Nanobody variants against the addiction module toxin RelE

The target is RelE, the toxin of a bacterial toxin–antitoxin module. Its binding site combines a largely hydrophobic strand surface with neighboring helices that carry both nonpolar and charged side chains. All structures and binding outcomes described here come from computation, not from measurement.

Target sequence: MSYRIIPADNFSRELKRLTKKYPSLKEEIKEISNILLNKPKTGTPIGHGCYKVRLSTPDKPGGKSKGFRLITYIVSKKEIIFLLSIYDKSEVSTLKDWEIKLIIKELDNIIV

Starting nanobody (VHH) sequence: EVQLVESGGGVVQPGRSLRLSCAASGFTFSDYNMHWVRQAPGKGLEWIGNIIQVGVPYYNPSLKSLVTISRDDSTNTLYLQMNSLRAEDTAIYYCARQRYYSGGSYPLNNLGYWGKGTLVTVSS

Predicted structure:
Amino acid sequence: MSYRIIPADNFSRELKRLTKKYPSLKEEIKEISNILLNKPKTGTPIGHGCYKVRLSTPDKPGGKSKGFRLITYIVSKKEIIFLLSIYDKSEVSTLKDWEIKLIIKELDNIIV
Amino acid sequence: EVQLVESGGGVVQPGRSLRLSCAASGFTFSDYNMHWVRQAPGKGLEWIGNIIQVGVPYYNPSLKSLVTISRDDSTNTLYLQMNSLRAEDTAIYYCARQRYYSGGSYPLNNLGYWGKGTLVTVSS
Repeated sequence: MSYRIIPADNFSRELKRLTKKYPSLKEEIKEISNILLNKPKTGTPIGHGCYKVRLSTPDKPGGKSKGFRLITYIVSKKEIIFLLSIYDKSEVSTLKDWEIKLIIKELDNIIV
Repeated sequence: EVQLVESGGGVVQPGRSLRLSCAASGFTFSDYNMHWVRQAPGKGLEWIGNIIQVGVPYYNPSLKSLVTISRDDSTNTLYLQMNSLRAEDTAIYYCARQRYYSGGSYPLNNLGYWGKGTLVTVSS
């Protein structure tokens, strides 16, 4: 197991906002990070090497189907898992397909 | 003005542990992802790991068993705990604040603001 997890700026801003409202989301992020390190391609593939992972937290009723979505980008050749975005499913998603493509292009230039 | 000041470096014997500190000032420390990076003599930059603003660390897999990154937002301090040090861990160790602005790439040499580094020498 050799993958590295790199949070993107968009993910970090969204997580900060959400953890103010739902403090236990921090622990959920720790848990999913461990799962991803063991199984990088966790979740539903959404194209471009990206996956959608469903998360829930005790602070938000409704379970995983009403909880949060984590978007990942897996670069297998570099063994990197990028955390692209996290959003509350009850809110409108802020990332369109073309936005994901722009973020991916920027991230492909990262030297780790 | 943004400042990052590393401390805790020095000469240590192989097999020992060392804790580095990075004192941050001039910005809201709790709002930023922070990184540790090192550069051995004559080598390129090596990413050690990061810690996001909610306190979850992520590590370079080759170093994961040897290092622990933590932060104390109440004292604006970032920490690197290193264990079982080896001669190859001799390097200048830098802390860096992850940049929060659009339009930039995300390479190690462009993380934004860097400290001056602290030298760790592992020598018998």

Numbering is sequential along each chain and follows no antibody scheme. Initially, the binder's CDR2 lies across target Ile5, Pro7 and the helical residues between Ser12 and Ser33. CDR1 reaches target Ser12 and Lys16, CDR3 meets target Pro7, Asp9 and Ile110, and the framework rests against target Arg4. All mutations are in the binder, and each candidate is built from and compared with the running best, beginning with the starting design.

1. Tyr58Trp is predicted to stabilize the complex. In CDR2, the tyrosine lies against target Ile5, Pro7 and Ser33 and hydrogen-bonds to Ser33. Tryptophan keeps these interactions and also reaches target Ile29 and Leu83. The pose shifts, and binder Asn50 gains a hydrogen bond to the backbone of target Ile5. The larger ring plausibly covers this hydrophobic patch more fully. This candidate becomes the running best.

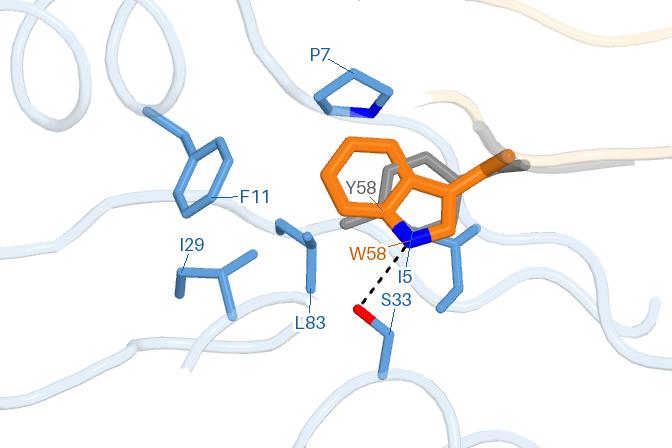
Tyr58Trp near target Ile5, Pro7, Ile29, Ser33 and Leu83, with the old side chain gray, the new one orange and target residues blue. Throughout, dashed lines are the polar contacts of just the one model drawn; only those that persist from model to model count as bonds in the text.

2. Asn50Glu + Ser102Arg + Pro107Thr is computed to be strongly unfavorable. CDR2 residue 50 stays against target Pro7 but loses its hydrogen bond to the Ile5 backbone, perhaps because glutamate lacks the amide's donor. In CDR3, Arg102 gives up a backbone hydrogen bond with target Arg13, while residue 107 has no stable contact in either form. The pose shifts, and the individual effects cannot be separated.

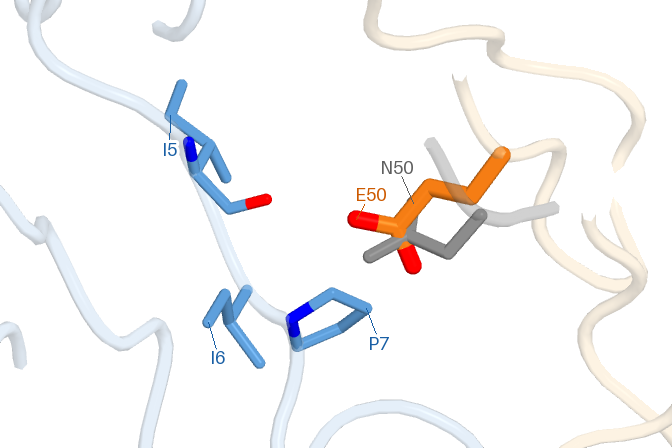
Asn50Glu beside target Ile5, Ile6 and Pro7.

3. Ile52Asp + Tyr59Leu + Tyr101Phe is far inferior by the score. No reliable binding geometry emerges. In the running best, binder Ile52 rests on target Pro7 and Ser12, whereas binder Tyr59 makes no persistent contact and Tyr101 only grazes the target. Placing a carboxylate against the nonpolar proline ring is a plausible cause.

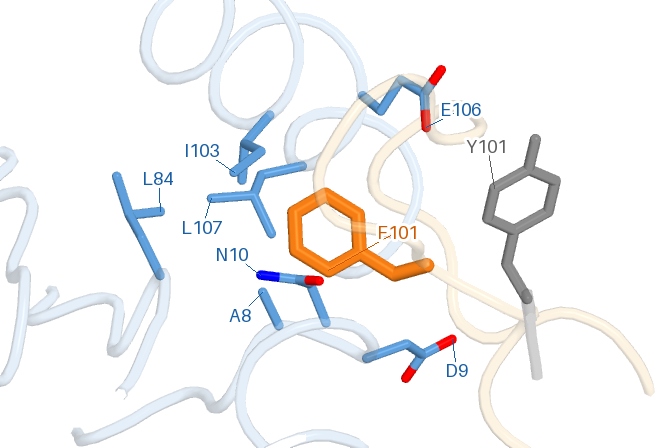
Tyr101Phe, superimposed on the earlier pose, near target Ala8, Asp9 and Ile103.

4. Asn33Arg + Trp58Tyr is predicted to be highly deleterious. The complex cannot be modelled with confidence. Beforehand, Asn33 in CDR1 hydrogen-bonds to target Asp9 and Ser12. Because Trp58Tyr simply restores the starting residue, Arg33 is the only difference from the starting design, which does have a defined interface. Arginine may be too long, or too costly to desolvate, at this position.

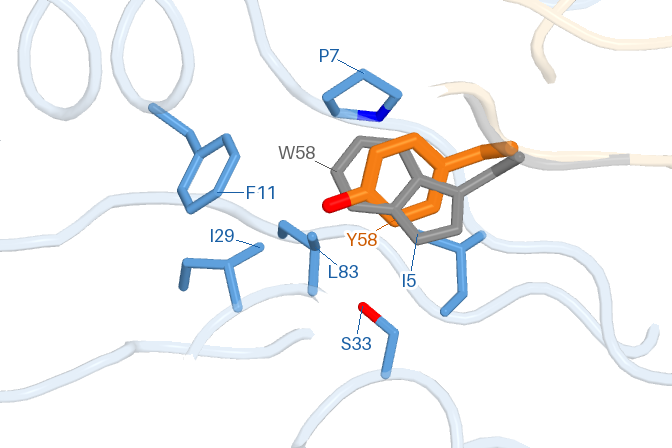
Trp58Tyr, superimposed on the earlier pose, near target Ile5, Pro7, Ile29 and Ser33.

5. Asn50Met + Leu108Thr is predicted to destabilize the complex. Methionine still touches target Pro7 but does not reproduce the asparagine's hydrogen bond to the Ile5 backbone. In CDR3, Leu108 lies against target Glu106, whereas the shorter threonine only brushes target Ile110. Binder Trp58 also loses contact with target Ile29, so both polar and nonpolar losses may contribute.

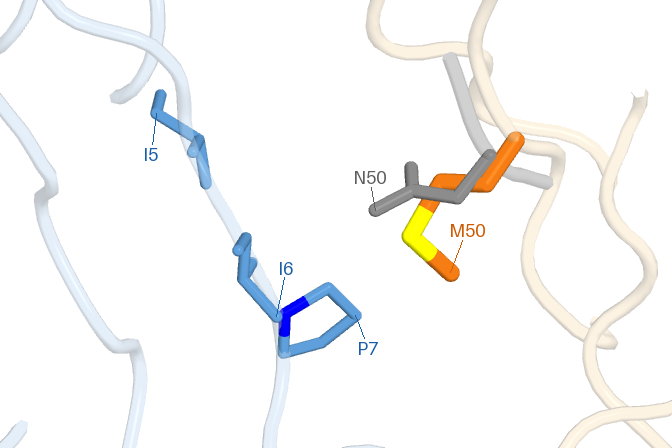
Asn50Met beside target Ile5, Ile6 and Pro7.

6. Asp31Gln + Ile52Leu + Tyr106Ile is computed to be very unfavorable. The binder has no dependable placement. Neutral glutamine cannot maintain the salt bridge from CDR1 Asp31 to target Lys16, and the different branching of leucine may fit target Pro7 and Ser12 less well. Binder Tyr106 has no stable contact in the running best, so its part is unclear.

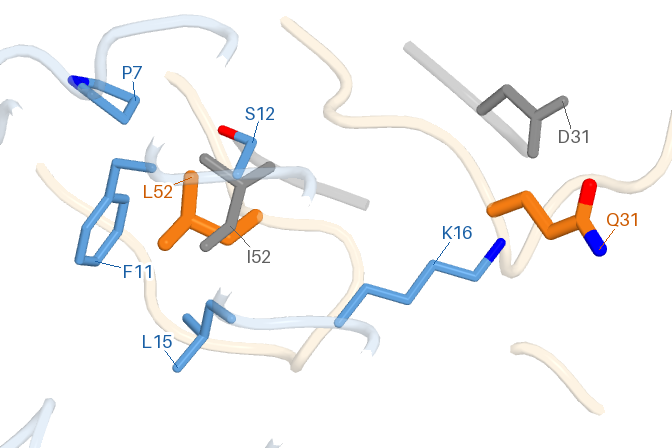
Ile52Leu and Asp31Gln with target Pro7, Ser12, Leu15 and Lys16.

7. Trp58Tyr + Gly104Tyr is superior by the score. Binder Tyr58 gives up target Ile29 but keeps the hydrogen bond to Ser33. In CDR3, Gly104 hardly reaches target Ile103, whereas tyrosine settles against target Ala8, Leu84, Ile103 and Leu107 in a shifted pose. The candidate differs from the starting design only by Gly104Tyr, which therefore accounts for the gain, probably by burying a second hydrophobic patch. It becomes the running best.

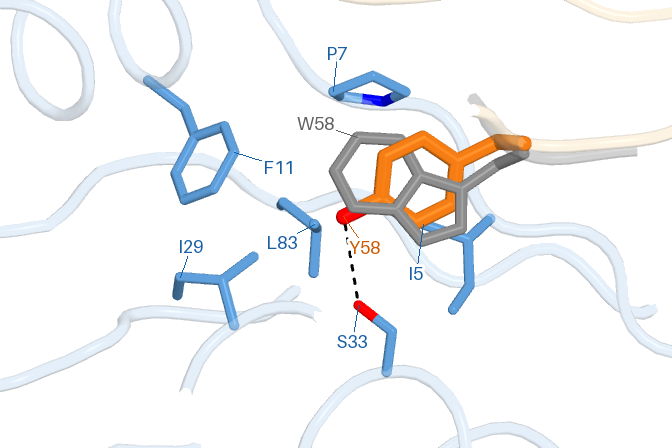
Trp58Tyr among target Ile5, Pro7, Ile29, Ser33 and Leu83.

8. Ser30Asp + Asn33Ile + Tyr100His is predicted to be beneficial. In CDR1, Asp30 retains a backbone hydrogen bond with target Lys16 and adds a salt bridge to it, while Ile33 replaces a hydrogen bond to target Ser12 with packing. In CDR3, residue 100 exchanges contact with target Arg13 for a hydrogen bond to Asp9. Better charge and polar matching along this helix may explain the gain, although no mutation is isolated. All three are carried into the new running best.

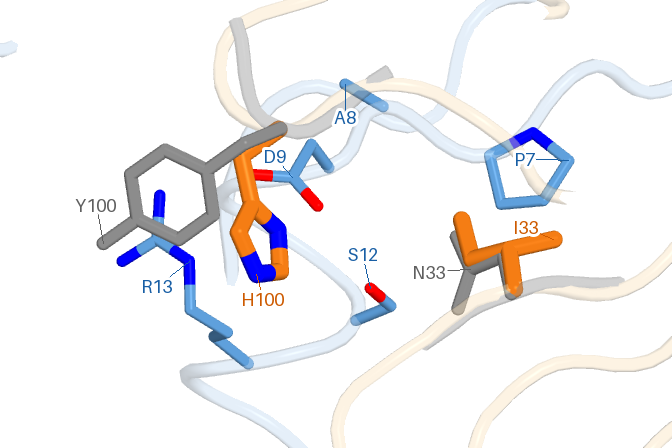
Asn33Ile and Tyr100His with target Pro7, Asp9, Ser12 and Arg13.

9. Pro107Lys is computed to be unfavorable. The CDR3 proline rests on target Ile6, whereas lysine finds no lasting partner. Nearby, binder Tyr104 loses contact with target Leu84, Ile103 and Ile110. The rigid proline may thus both supply a nonpolar contact and hold the loop in a shape that presents the aromatic ring.

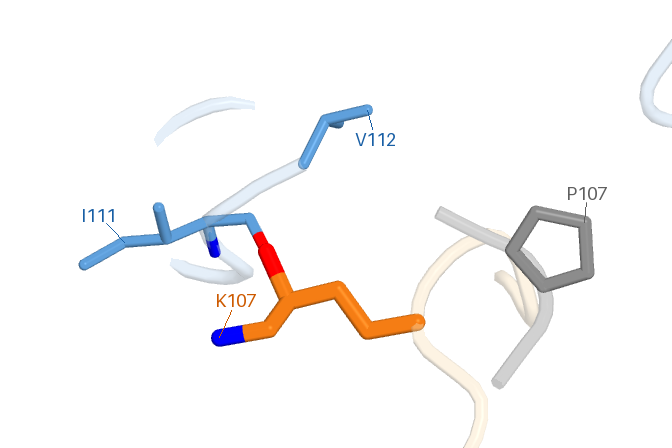
Pro107Lys near target Ile111 and Val112, with the earlier binder superimposed on the new pose.

10. Asp30Ser + Tyr104Leu is predicted to be neutral. Binder Ser30 keeps the backbone hydrogen bond with target Lys16 but not the salt bridge. Leucine retains target Phe82, Leu84 and Ile110 while losing Ala8, Ile103 and Leu107. Unless the two effects offset each other, this salt bridge is dispensable and a smaller hydrophobic residue suffices at binder position 104. The running best is unchanged.

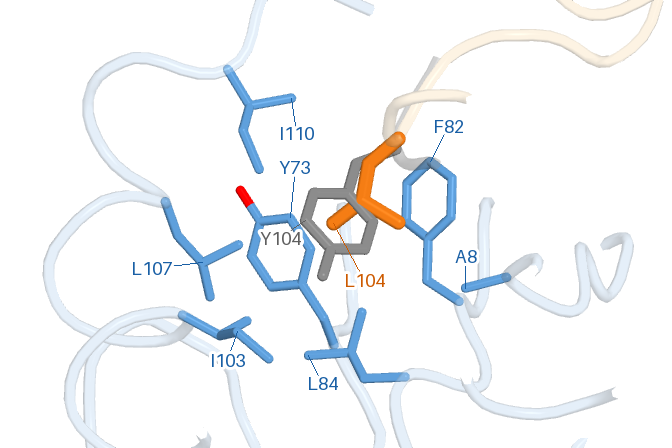
Tyr104Leu among target Ala8, Phe82, Leu84, Ile103, Leu107 and Ile110.

11. Asp30Gln + Asn50Trp + Gln53Asn is predicted to destabilize the complex severely. No trustworthy pose is obtained. Tryptophan may crowd the space where binder Asn50 meets target Pro7, and shortening binder Gln53 could break its hydrogen bond to target Ser12. The salt bridge from binder residue 30 is also forfeited, although candidate 10 appears to tolerate that loss.

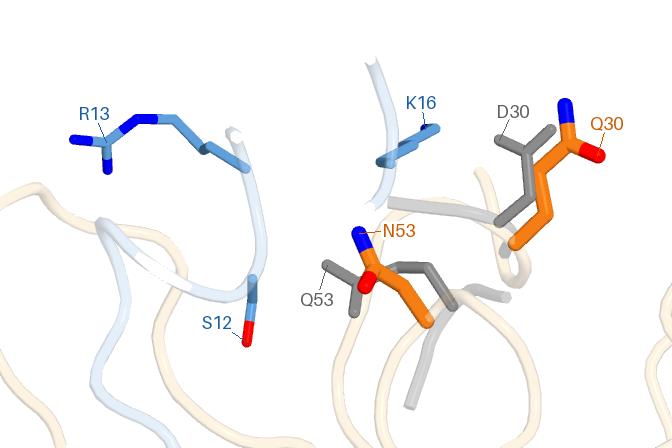
Gln53Asn and Asp30Gln beside target Ser12, Arg13 and Lys16.

12. Asp31Leu + Gly55Tyr is markedly inferior by the score. The binding mode is unresolved. Leucine removes the carboxylate that pairs with target Lys16, and tyrosine adds a large ring where the CDR2 glycine just skims target Lys26. Either the missing charge or the added bulk could be responsible.

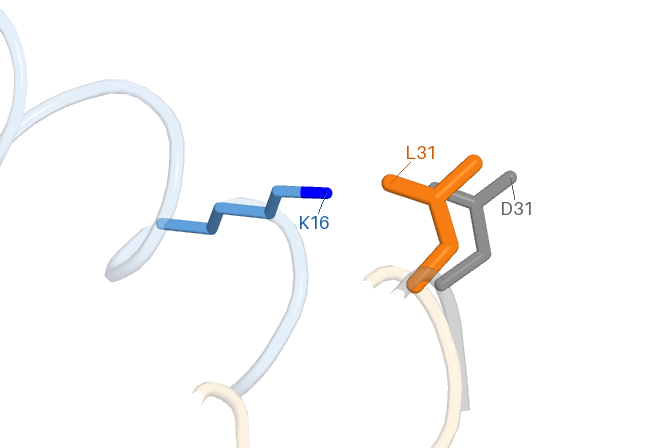
Asp31Leu, superimposed on the earlier pose, beside target Lys16.

13. For Val54Tyr + Tyr101Arg + Ser105Gln, the predicted effect is strongly deleterious. The new contacts cannot be assigned reliably. Binder Val54 fits against target Leu15, Lys16 and Thr19, where tyrosine may be too large. Binder Tyr101 forms a backbone hydrogen bond with target Asp9, and binder Ser105 makes only glancing contacts, so disturbance of CDR3 may also contribute.

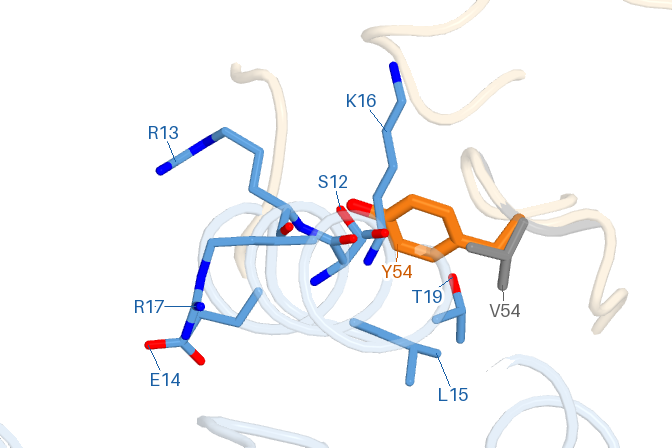
Val54Tyr, superimposed on the earlier pose, near target Leu15, Lys16 and Thr19.

14. Gly55Gln is computed to be highly unfavorable. Glycine scarcely touches target Lys26, whereas glutamine makes contact with target Lys30. However, the pose shifts: binder Asp30 moves from target Lys16 to Lys26, and binder Ile33 leaves target Ser12. Glycine probably permits a CDR2 conformation or a close approach that larger residues disrupt, an interpretation that also fits candidate 12.

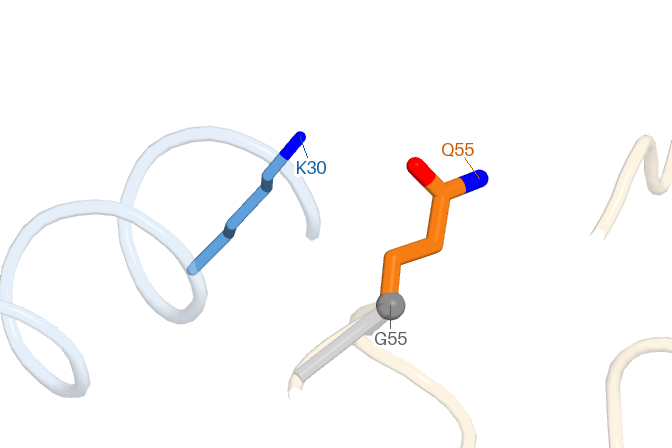
Gly55Gln beside target Lys30, with the earlier binder superimposed on the new pose.

15. Val56Ala + Tyr59Arg is predicted to destabilize the complex greatly. The binder's position is left uncertain. In CDR2, Val56 lies against target Lys26 and Lys30, whose aliphatic stems alanine would cover less well. Binder Tyr59 lightly touches target Arg4, so an arginine there could introduce charge repulsion. Neither explanation is tested separately.

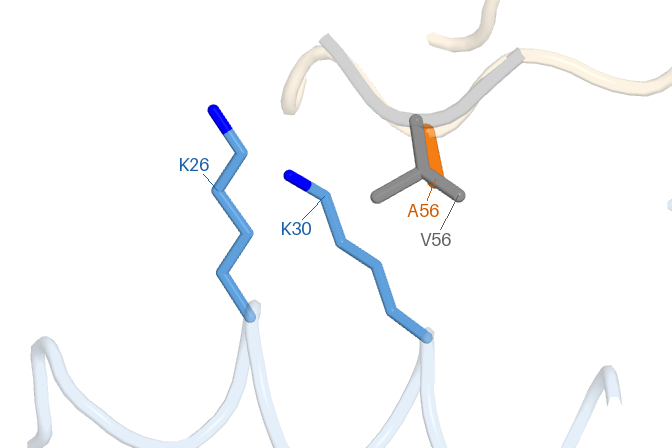
Val56Ala, superimposed on the earlier pose, with target Lys26 and Lys30.

16. Tyr104Phe is about equivalent by the score. Phenylalanine preserves the ring's contacts with target Ala8, Phe82, Leu84, Ile103, Leu107 and Ile110, suggesting that the hydroxyl adds little on this nonpolar surface. Binder Tyr106 loses its hydrogen bond to target Arg4 without an evident penalty. The running best keeps Tyr104.

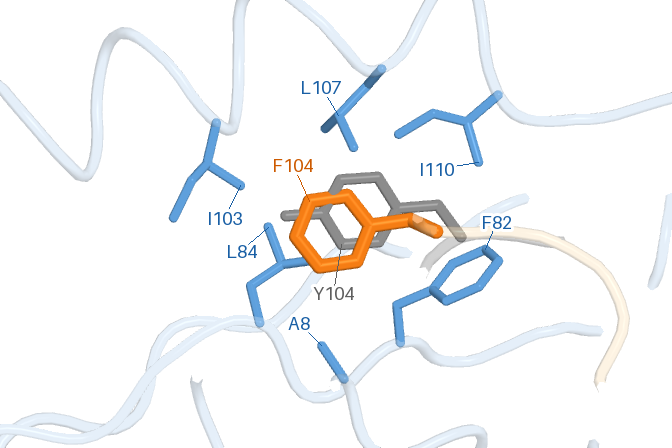
Tyr104Phe among target Ala8, Phe82, Leu84, Ile103, Leu107 and Ile110.

17. Ile33Tyr + Tyr104Leu is predicted to be severely deleterious. Where binder Ile33 touches only target Ser12, tyrosine hydrogen-bonds to that residue and to the target backbone from Pro7 to Asp9. Meanwhile, binder Leu104 misses target Ile103 and Leu107, and binder Asn50 and Tyr58 lose packing with target Pro7 and Ser33, respectively. Since candidate 10 tolerates Leu104, the bulky Tyr33 is the likelier cause, although its added contacts alone would suggest the opposite.

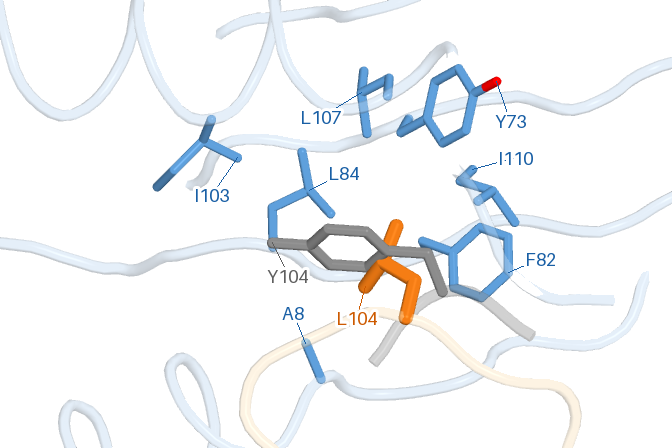
Tyr104Leu with target Ala8, Tyr73, Phe82, Leu84 and Ile110.

18. Tyr58Phe + Tyr106Gly is far inferior by the score. Phenylalanine stays against target Ile5, Pro7 and Leu83 but, lacking a hydroxyl, loses Ser33. Glycine removes the packing and hydrogen bond that binder Tyr106 makes with target Arg4. It may also loosen CDR3, as binder Tyr104 separates from target Ala8, Leu84 and Ile103. The share of each mutation is unknown.

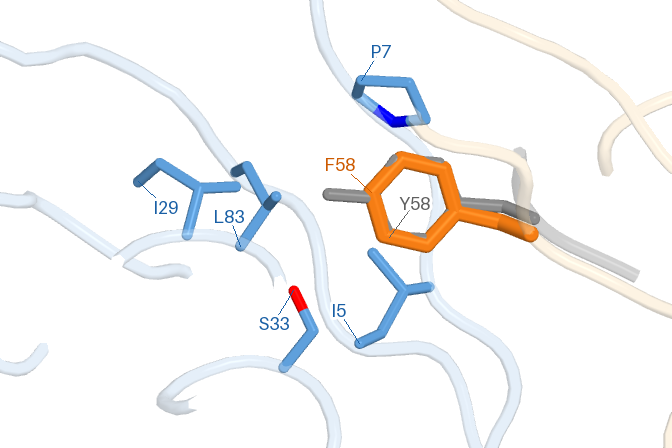
Tyr58Phe near target Ile5, Pro7, Ser33 and Leu83.

19. Tyr58Asp + Ser102Val + Tyr104Asn is computed to be strongly unfavorable. The binder adopts a different pose. Its Asp58 leaves the patch around target Ile5 and Pro7 to form a salt bridge with Arg4, and its Val102, replacing a serine near target Asp9, meets Ile110. Binder Asn104 contacts only target Ile110 and Val112. Replacing both aromatic rings with small polar groups probably removes the hydrophobic burial that orients the nanobody.

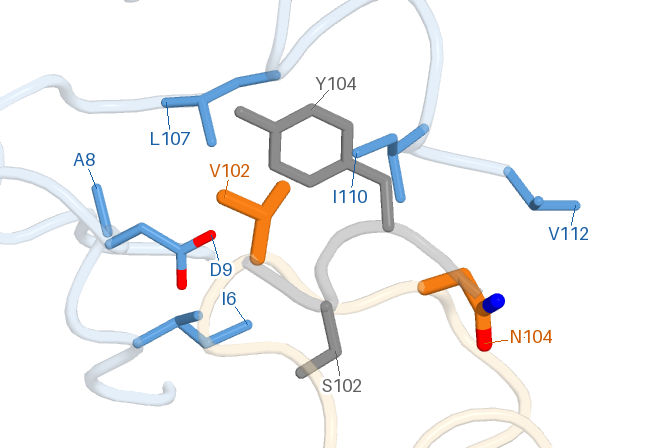
Tyr104Asn and Ser102Val near target Asp9, Leu107, Ile110 and Val112, with the earlier binder superimposed on the new pose.

The best design of the series is candidate 8, which differs from the start by Ser30Asp + Asn33Ile + Tyr100His + Gly104Tyr. It is far superior to the starting design by the score, and its interface is predicted with confidence.

Final sequence: EVQLVESGGGVVQPGRSLRLSCAASGFTFDDYIMHWVRQAPGKGLEWIGNIIQVGVPYYNPSLKSLVTISRDDSTNTLYLQMNSLRAEDTAIYYCARQRHYSGYSYPLNNLGYWGKGTLVTVSS

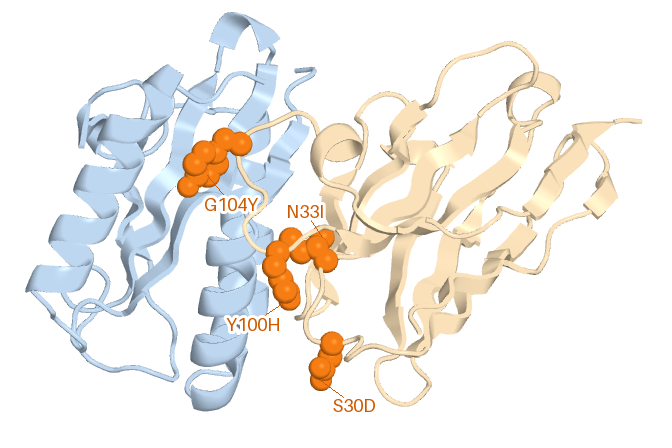
The final complex, with the target pale blue, the binder pale orange and the side chains that differ from the start shown as orange spheres.

The predictions favor a binder that covers two hydrophobic patches on RelE. Binder position 104 faces the patch around target Phe82, Leu84 and Ile110 and calls for a sizable hydrophobic side chain: tyrosine and phenylalanine are comparable, and leucine appears tolerated. Binder position 58 faces target Ile5, Pro7 and Leu83 and suits an aromatic ring that can also hydrogen-bond to Ser33. Tyrosine serves there; tryptophan is superior in the starting background but is untested alongside Tyr104.

Around these patches, the favored design presents Asp30 and Asp31 to target Lys16, with Asp30 apparently replaceable, along with Ile33 and Gln53 to target Ser12 and His100 to target Asp9. It retains the close fit of Asn50, Ile52, Val54 and Val56 in CDR2, and Tyr106 against target Arg4, although the evidence for these positions comes from combined mutations. Single mutations support keeping binder Gly55 and Pro107, probably for loop shape. The predictions disfavor arginine and probably tyrosine at binder position 33, as well as combinations that remove the charge of Asp31 or put small polar groups on the hydrophobic patches. Added contacts bring no predicted benefit when the rest of the interface is disrupted to accommodate them.